# Designing a minibinder for GumM

The target is the bacterial protein GumM.

Target sequence: MNTKKTIPIAGFPVVKTTASVLARYLQHAMWVNKKITLFFANTNFIVRCNHLLEKMRNASVTIVNDGVGMDIAAFLFGREAFKENLNGTDFIPHLLCGTGAPKRVFMLGGRPEILDKAVAHVGGPLKQIVVGSCDGYRGLQEQRDGLVALINRSQAEVVLVALGNPMQEEWILVNRQALNAKVVVGVGALFDFWGGYKPRAPHLVQRLRLEWLYRLCLEPRRLLRRYTFDILTFLLLCRKKSGS

Starting binder: MIEELKKLSEREKAAFLALYVYNRFFGDPEGTRELASRFSSEPRGVELFEKLKNSDSEELIEELREIARRFLQ

The two are predicted to dock like this:
Amino acid sequence: MNTKKTIPIAGFPVVKTTASVLARYLQHAMWVNKKITLFFANTNFIVRCNHLLEKMRNASVTIVNDGVGMDIAAFLFGREAFKENLNGTDFIPHLLCGTGAPKRVFMLGGRPEILDKAVAHVGGPLKQIVVGSCDGYRGLQEQRDGLVALINRSQAEVVLVALGNPMQEEWILVNRQALNAKVVVGVGALFDFWGGYKPRAPHLVQRLRLEWLYRLCLEPRRLLRRYTFDILTFLLLCRKKSGS
Amino acid sequence: MIEELKKLSEREKAAFLALYVYNRFFGDPEGTRELASRFSSEPRGVELFEKLKNSDSEELIEELREIARRFLQ
Repeated sequence: MNTKKTIPIAGFPVVKTTASVLARYLQHAMWVNKKITLFFANTNFIVRCNHLLEKMRNASVTIVNDGVGMDIAAFLFGREAFKENLNGTDFIPHLLCGTGAPKRVFMLGGRPEILDKAVAHVGGPLKQIVVGSCDGYRGLQEQRDGLVALINRSQAEVVLVALGNPMQEEWILVNRQALNAKVVVGVGALFDFWGGYKPRAPHLVQRLRLEWLYRLCLEPRRLLRRYTFDILTFLLLCRKKSGS
Repeated sequence: MIEELKKLSEREKAAFLALYVYNRFFGDPEGTRELASRFSSEPRGVELFEKLKNSDSEELIEELREIARRFLQ
């Protein structure tokens, strides 16, 4: 993966690949006991994890594209297109349910009741072995320095971390060398999705965000001084880093 | 048609860019029409979008990139 074609998005080396190629790469890494870190880059990741960019320029970190915002940025600033939307909601089940024995999965993050439902989803429908879990609130606070040892004692092959951007990436990057798990993944809201959370009207929200781009063109300097919307910050980061 | 795009006002270019990007990346014809109705003050941008929405020529794509760069200065 570290020698594969990437599309730079706001300076992040986002791998241009397919779900099948990525899954084979990760399954092979688990077979040969090679440590891989996987991040899904969406617009929120790009905006909130920009300070982690240099730490992510290492060969053990794989970054893949998640969502239409990444496709738009690649089109406008990257002069290339991603092959597939590699969102974690579709990719993680694809990876876990591939051929072979059930994977040993440790799940970190989410609220306790949502985590319980996500654990049941992974153990039931996905037919994997959940070897442990720790919620992202009280559980994370209570474990503190003992969490890495807990995860290692569970003999997890895969660690799914759902603490949100940038907390999950910070936690993973700090602890990666001490974790024995072969694949560690920042999964954002995946546990919420497995726990039954349904976001309201996402297509309408996207249309309003693109209409907002039009309104920016009417008063660009005033809006830029007061801009706090993630999509404008994302596009500005992509523009500033294009060509580098 | 690209010369017509270059001659649009900045407001008309903004409407064109938003419609082209939405149509290309969301695959939602009803949503595209609804979005176009919100640009009723920029009819030339909407009209040109309807003529070019299925084009992916390098000349068009370069102009779209140029429009995006100007809007984000």

Every structure and binding outcome here is a computed prediction, not an experimental measurement.

## Candidate 1: V21I+F39L

Would V21I+F39L outcompete the starting binder for GumM?

Prediction: No, it would plausibly lose by a wide margin.

Binder V21, in helix 2, rests against target I72, and the binder's loop residue F39 meets target Y214. The variant cannot be placed reliably, so neither substitution can be singled out. The starting binder remains the current lead.

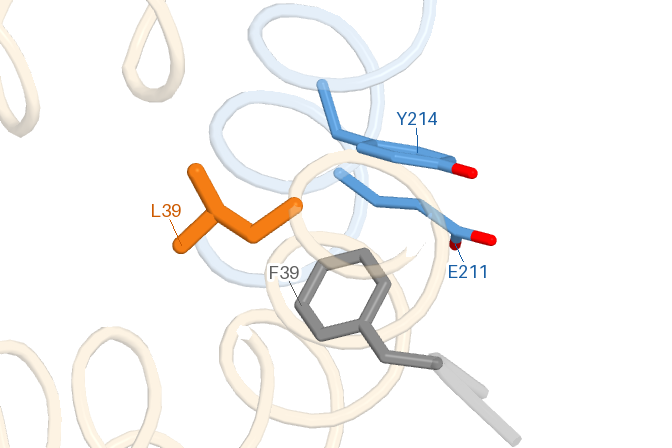
F39L overlaid on the starting pose near target E211 and Y214, with the old side chain gray, the new one orange and target residues blue. These views use one predicted model apiece and draw its polar contacts as dashes; only those that persist from model to model count as bonds in the text.

## Candidate 2: R11F+R38K+E62N

Does R11F+R38K+E62N reduce binding?

Prediction: Yes, sharply.

In the current lead, R11 grazes target L218, while R38 and E62 form salt bridges to target E211 and R79. Disturbing those pairs may hurt, but no dependable pose emerges to show it.

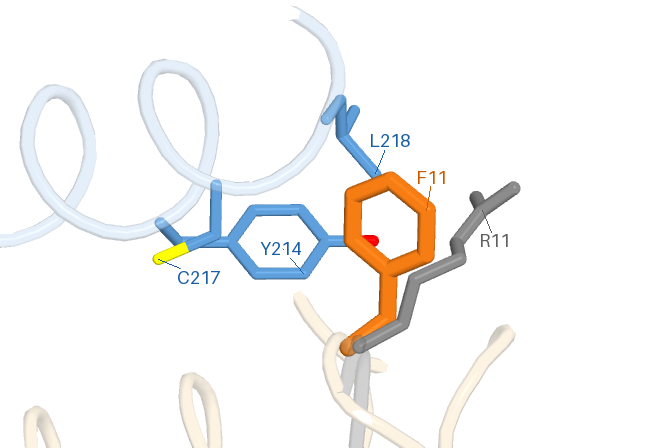
R11F overlaid on the earlier pose near target Y214, C217 and L218.

## Candidate 3: A14G+L72F

Does A14G+L72F strengthen binding?

Prediction: No, binding stays about the same.

Glycine loosens binder position 14's contact with target C217. In helix 5, the larger F72 keeps leucine's contacts with target F77, L235, L236 and R239, reaches L216 and L232, and adds a backbone hydrogen bond to R239. Loss and gain may cancel, and the current lead stays.

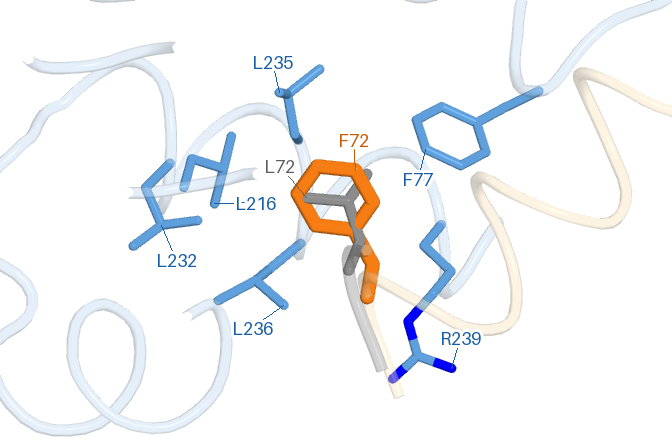
L72F among target F77, L216, L232, L235, L236 and R239.

## Candidate 4: Y22W+R24L+R65D

What is the binding consequence of Y22W+R24L+R65D?

Prediction: Greatly reduced binding.

Binder Y22 and R24 lie against target L210 and F75, while binder R65 hydrogen-bonds to the F75 backbone. Aspartate could complement nearby target R79, but its side chain cannot donate that bond. With no reliable pose, the cause stays uncertain.

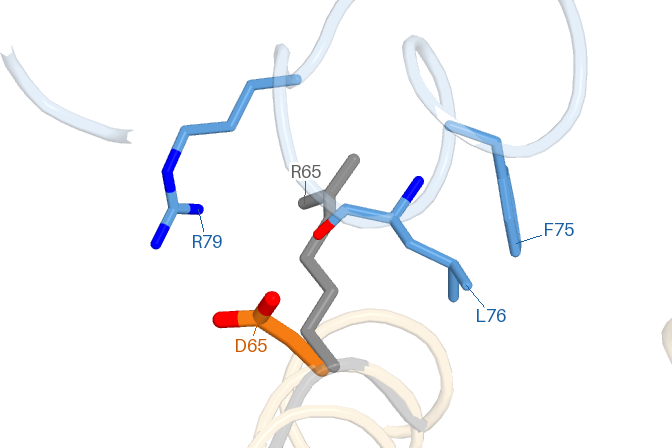
R65D overlaid on the earlier pose near target F75, L76 and R79.

## Candidate 5: S41G+F71I

Would swapping the current lead for S41G+F71I improve our hit?

Prediction: No, it would be a major setback.

The binder's loop residue S41 makes no lasting contact, and its F71, in helix 5, only brushes target C217. These sparse contacts do not explain why the variant lacks a convincing pose.

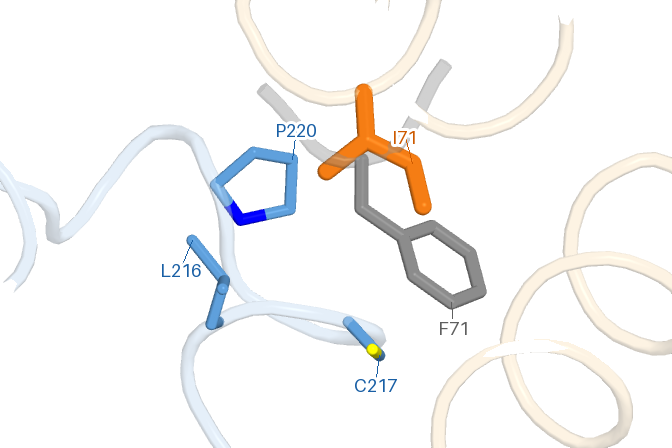
F71I near target L216, C217 and P220.

## Candidate 6: G31Y+E42F+F71V

Does G31Y+E42F+F71V show higher affinity than the current lead?

Prediction: No, affinity is much diminished.

Binder G31, in helix 3, and E42, in a loop, have no stable target partners, and F71 has little contact. Two new aromatic rings might disturb the binder's fold, though the variant's placement is too uncertain to tell.

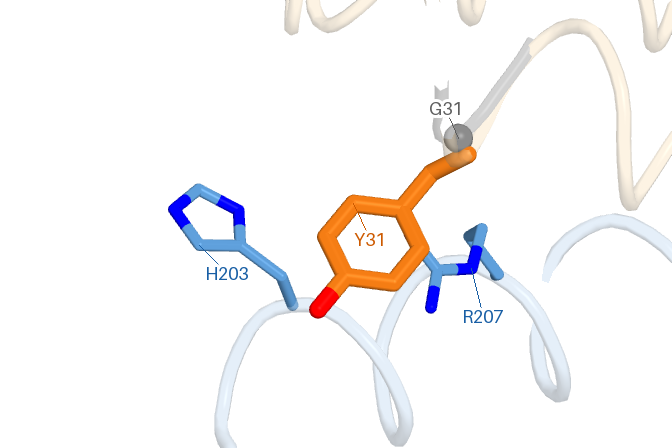
G31Y overlaid on the earlier pose near target H203 and R207.

## Candidate 7: F39Y+F71M+L72R

Would F39Y+F71M+L72R outcompete the current lead?

Prediction: Plausibly not; they look evenly matched.

Binder Y39 still meets target Y214. Charged R72 gives up the target's hydrophobic F77, L235 and L236, keeping only R239. Perhaps in compensation, binder M71 reaches target L216 and forms a backbone hydrogen bond to R239, while binder A68 gains F77. Nothing is carried forward.

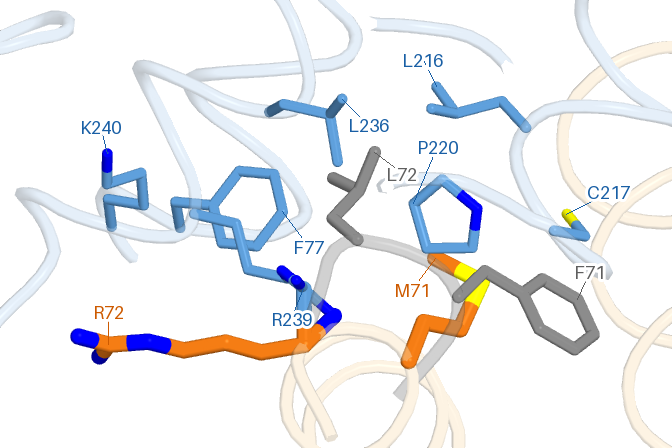
L72R and F71M near target F77, L216, L236 and R239.

## Candidate 8: A14G+F71I

Does A14G+F71I reduce binding?

Prediction: No, it increases it.

Binder G14 eases off target C217, while I71 settles against both C217 and target P220. Since F71I fared badly alongside S41G, its value seems to depend on context, with glycine perhaps making room. This pair becomes the current lead.

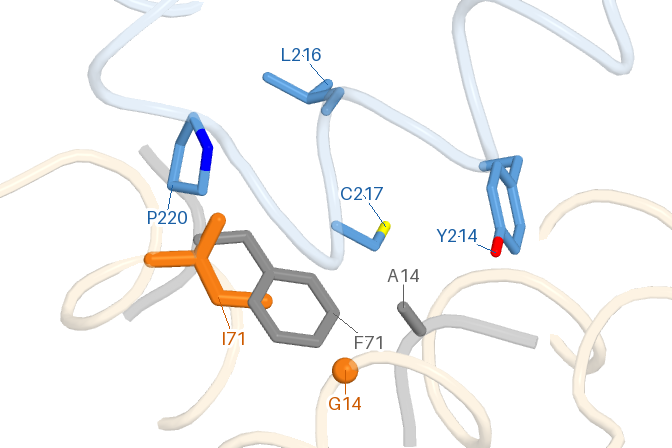
F71I and A14G near target Y214, L216, C217 and P220.

## Candidate 9: V21I+Y22H+G45A

Does V21I+Y22H+G45A strengthen binding?

Prediction: Yes, it does.

The longer binder I21 adds target F75 and L76 to its I72 contact. Histidine at binder position 22 moves a hydrogen bond from target Q206 to R209, retaining L210 and L213. Binder position 45, in helix 4, stays out of steady contact. Credit cannot be divided, and all three join the current lead.

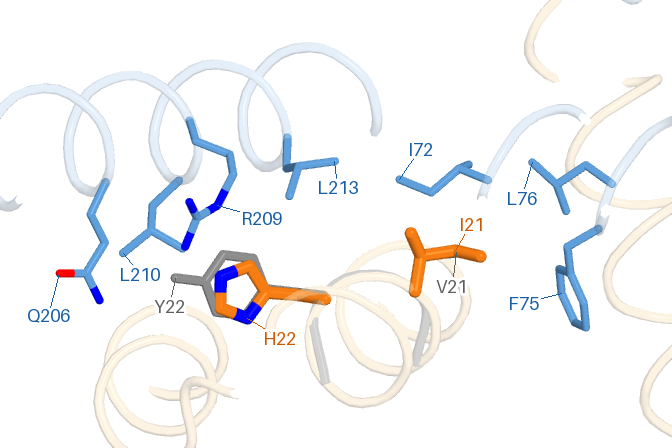
Y22H and V21I near target I72, F75, L76, Q206 and R209.

## Candidate 10: F26W+R38E+L72F

How would you summarise the effect of F26W+R38E+L72F?

Prediction: Reduced binding.

R38E replaces a salt bridge to target E211 with like charges and loses contact with target Y214, a plausible cost. The pose also shifts: binder W26 trades target R209 for Q206 and L210, and binder F72 adds target W212 and L213. Any of these changes could contribute.

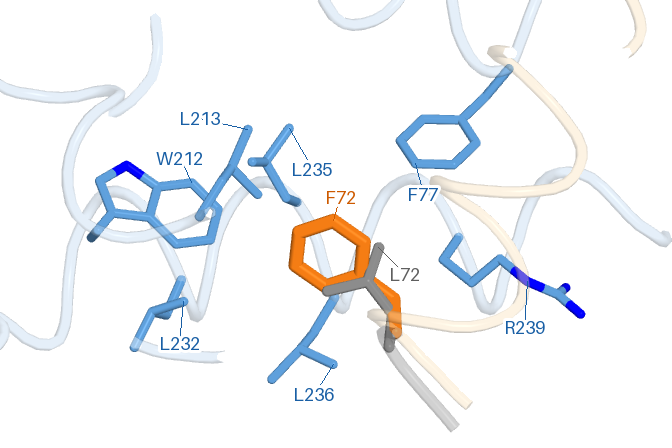
L72F among target F77, W212, L213, L235 and L236.

## Candidate 11: S55N+L64I+L72F

Would moving to S55N+L64I+L72F improve our hit?

Prediction: Yes, a large improvement.

Binder F72 extends to target L216 and L232, a greasy setting suited to its ring. Binder I64 loosens its hold on target F75, and loop position 55 has no steady partner. Elsewhere, binder L17 and A18 gain target L216, while I21 releases target F75 and L76.

L72F brought no gain in earlier combinations, so the benefit may come from joint repacking. All three substitutions are carried forward.

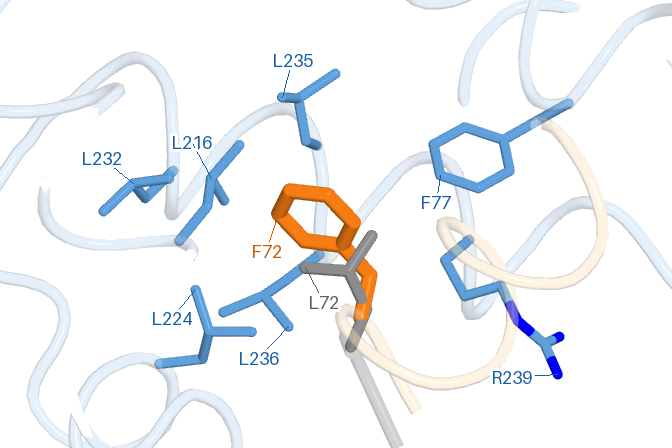
L72F among target F77, L216, L232, L235 and L236.

## Candidate 12: F25H+E30D

Does F25H+E30D show enhanced affinity over the current lead?

Prediction: No, it is greatly diminished.

Binder F25, in helix 2, covers target V68, D71, I72 and F75. The smaller, more polar histidine loses V68, and binder L17 and A18 leave target L216. Binder position 30 makes no regular contact either way, so F25H is the likelier cause.

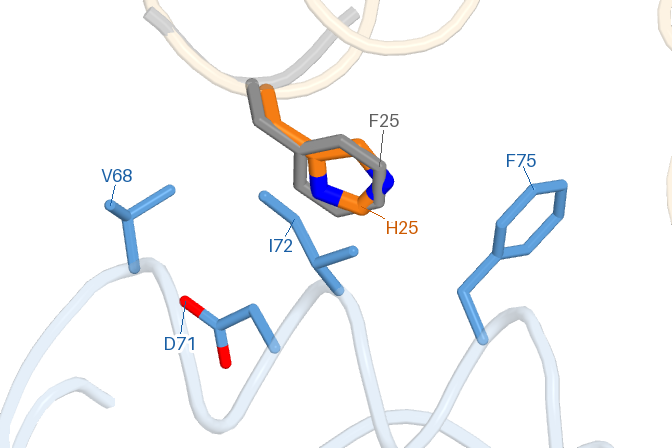
F25H beside target V68, D71, I72 and F75.

## Candidate 13: L35F+R38Y+R65Q

Would L35F+R38Y+R65Q outcompete the current lead?

Prediction: No, it would plausibly lose.

In helix 3, binder F35 keeps target L210, L213 and Y214, but Y38 drops L210. Binder Q65 hydrogen-bonds to the backbone of target F75 and G78, shedding both packing and charge repulsion with R79. Binder H22 also loses target R209. Together, the losses may outweigh the gains.

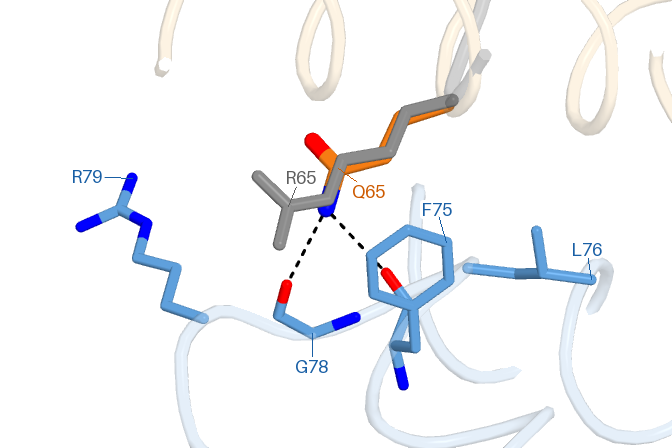
R65Q near target F75, L76, G78 and R79.

## Candidate 14: R38V+R65D

Does R38V+R65D reduce binding?

Prediction: Yes, severely.

Binder R38 lies along target L210 and Y214, and binder R65 along target L76 and R79. The replacements are shorter and less favorable in helices, which may matter, but the variant yields no trustworthy pose.

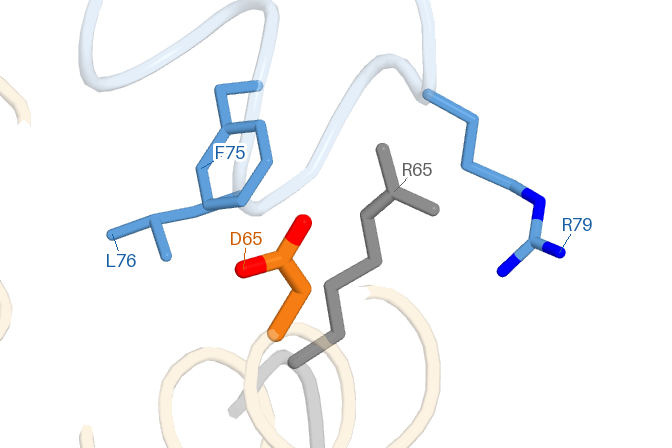
R65D overlaid on the earlier pose near target F75, L76 and R79.

## Candidate 15: G14A+N23H+I71F

Does G14A+N23H+I71F strengthen binding?

Prediction: No, binding gets much weaker.

Binder A14 presses on target Y214 and C217, binder F71 exchanges target P220 for C217, and binder position 23 still lacks a steady partner. The pose shifts, taking binder L17 and A18 off target L216. This supports the value of G14 with I71, although N23H may contribute.

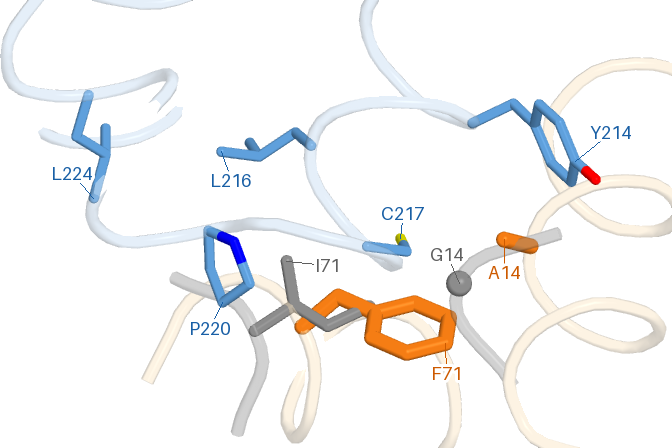
G14A and I71F near target Y214, L216, C217 and P220.

## Candidate 16: R11V+L35Y+E62Y

What does R11V+L35Y+E62Y mean for binding?

Prediction: Much reduced binding.

Binder Y35 hydrogen-bonds to the backbone of target L210 and E211 but abandons L213 and Y214. E62Y removes the salt bridge to target R79, and R11V swaps target C217 for Y214 and L218. In the shifted pose, the new bonds apparently cannot repay the losses.

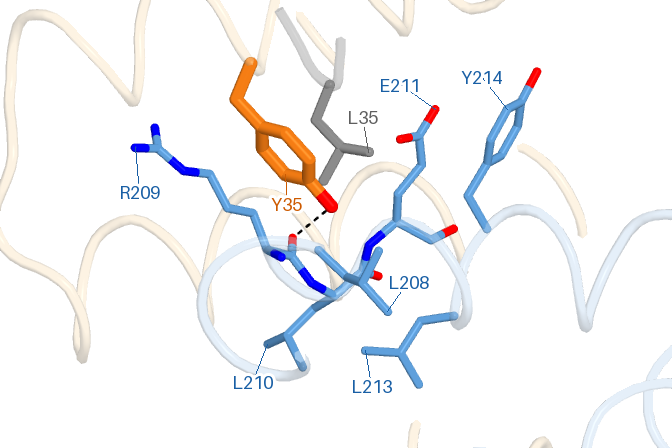
L35Y near target L210, E211, L213 and Y214.

## What GumM wants from a binder

The best design is candidate 11, carrying A14G+V21I+Y22H+G45A+S55N+L64I+F71I+L72F. It is predicted to bind far better than the start, with a confidently modelled interface.

Final binder: MIEELKKLSEREKGAFLALYIHNRFFGDPEGTRELASRFSSEPRAVELFEKLKNNDSEELIEEIREIARRIFQ

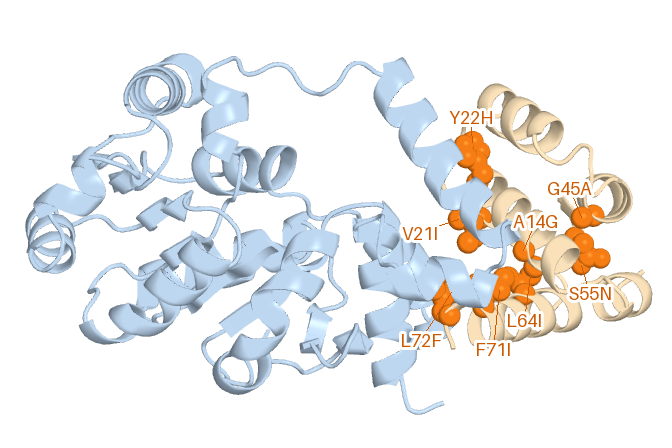
The final complex, with the target pale blue, the binder pale orange and side chains that differ from the start as orange spheres.

The predictions favor broad hydrophobic coverage: binder F25 over target V68, I72 and F75; binder L35 against target L210, L213 and Y214; and binder F72 among target F77, L216, L232, L235 and L236. They also favor tiny G14 paired with branched I71 near target C217 and P220, with binder L17 and A18 against target L216.

Around that core, they favor binder H22 hydrogen-bonding to target R209, acidic E62 paired with target R79, and long arginines at binder positions 38 and 65. They disfavor combinations that put acids at 38 or 65, histidine at 25, or aromatic rings at 35. Because every candidate changes several residues, each single-position preference remains an inference.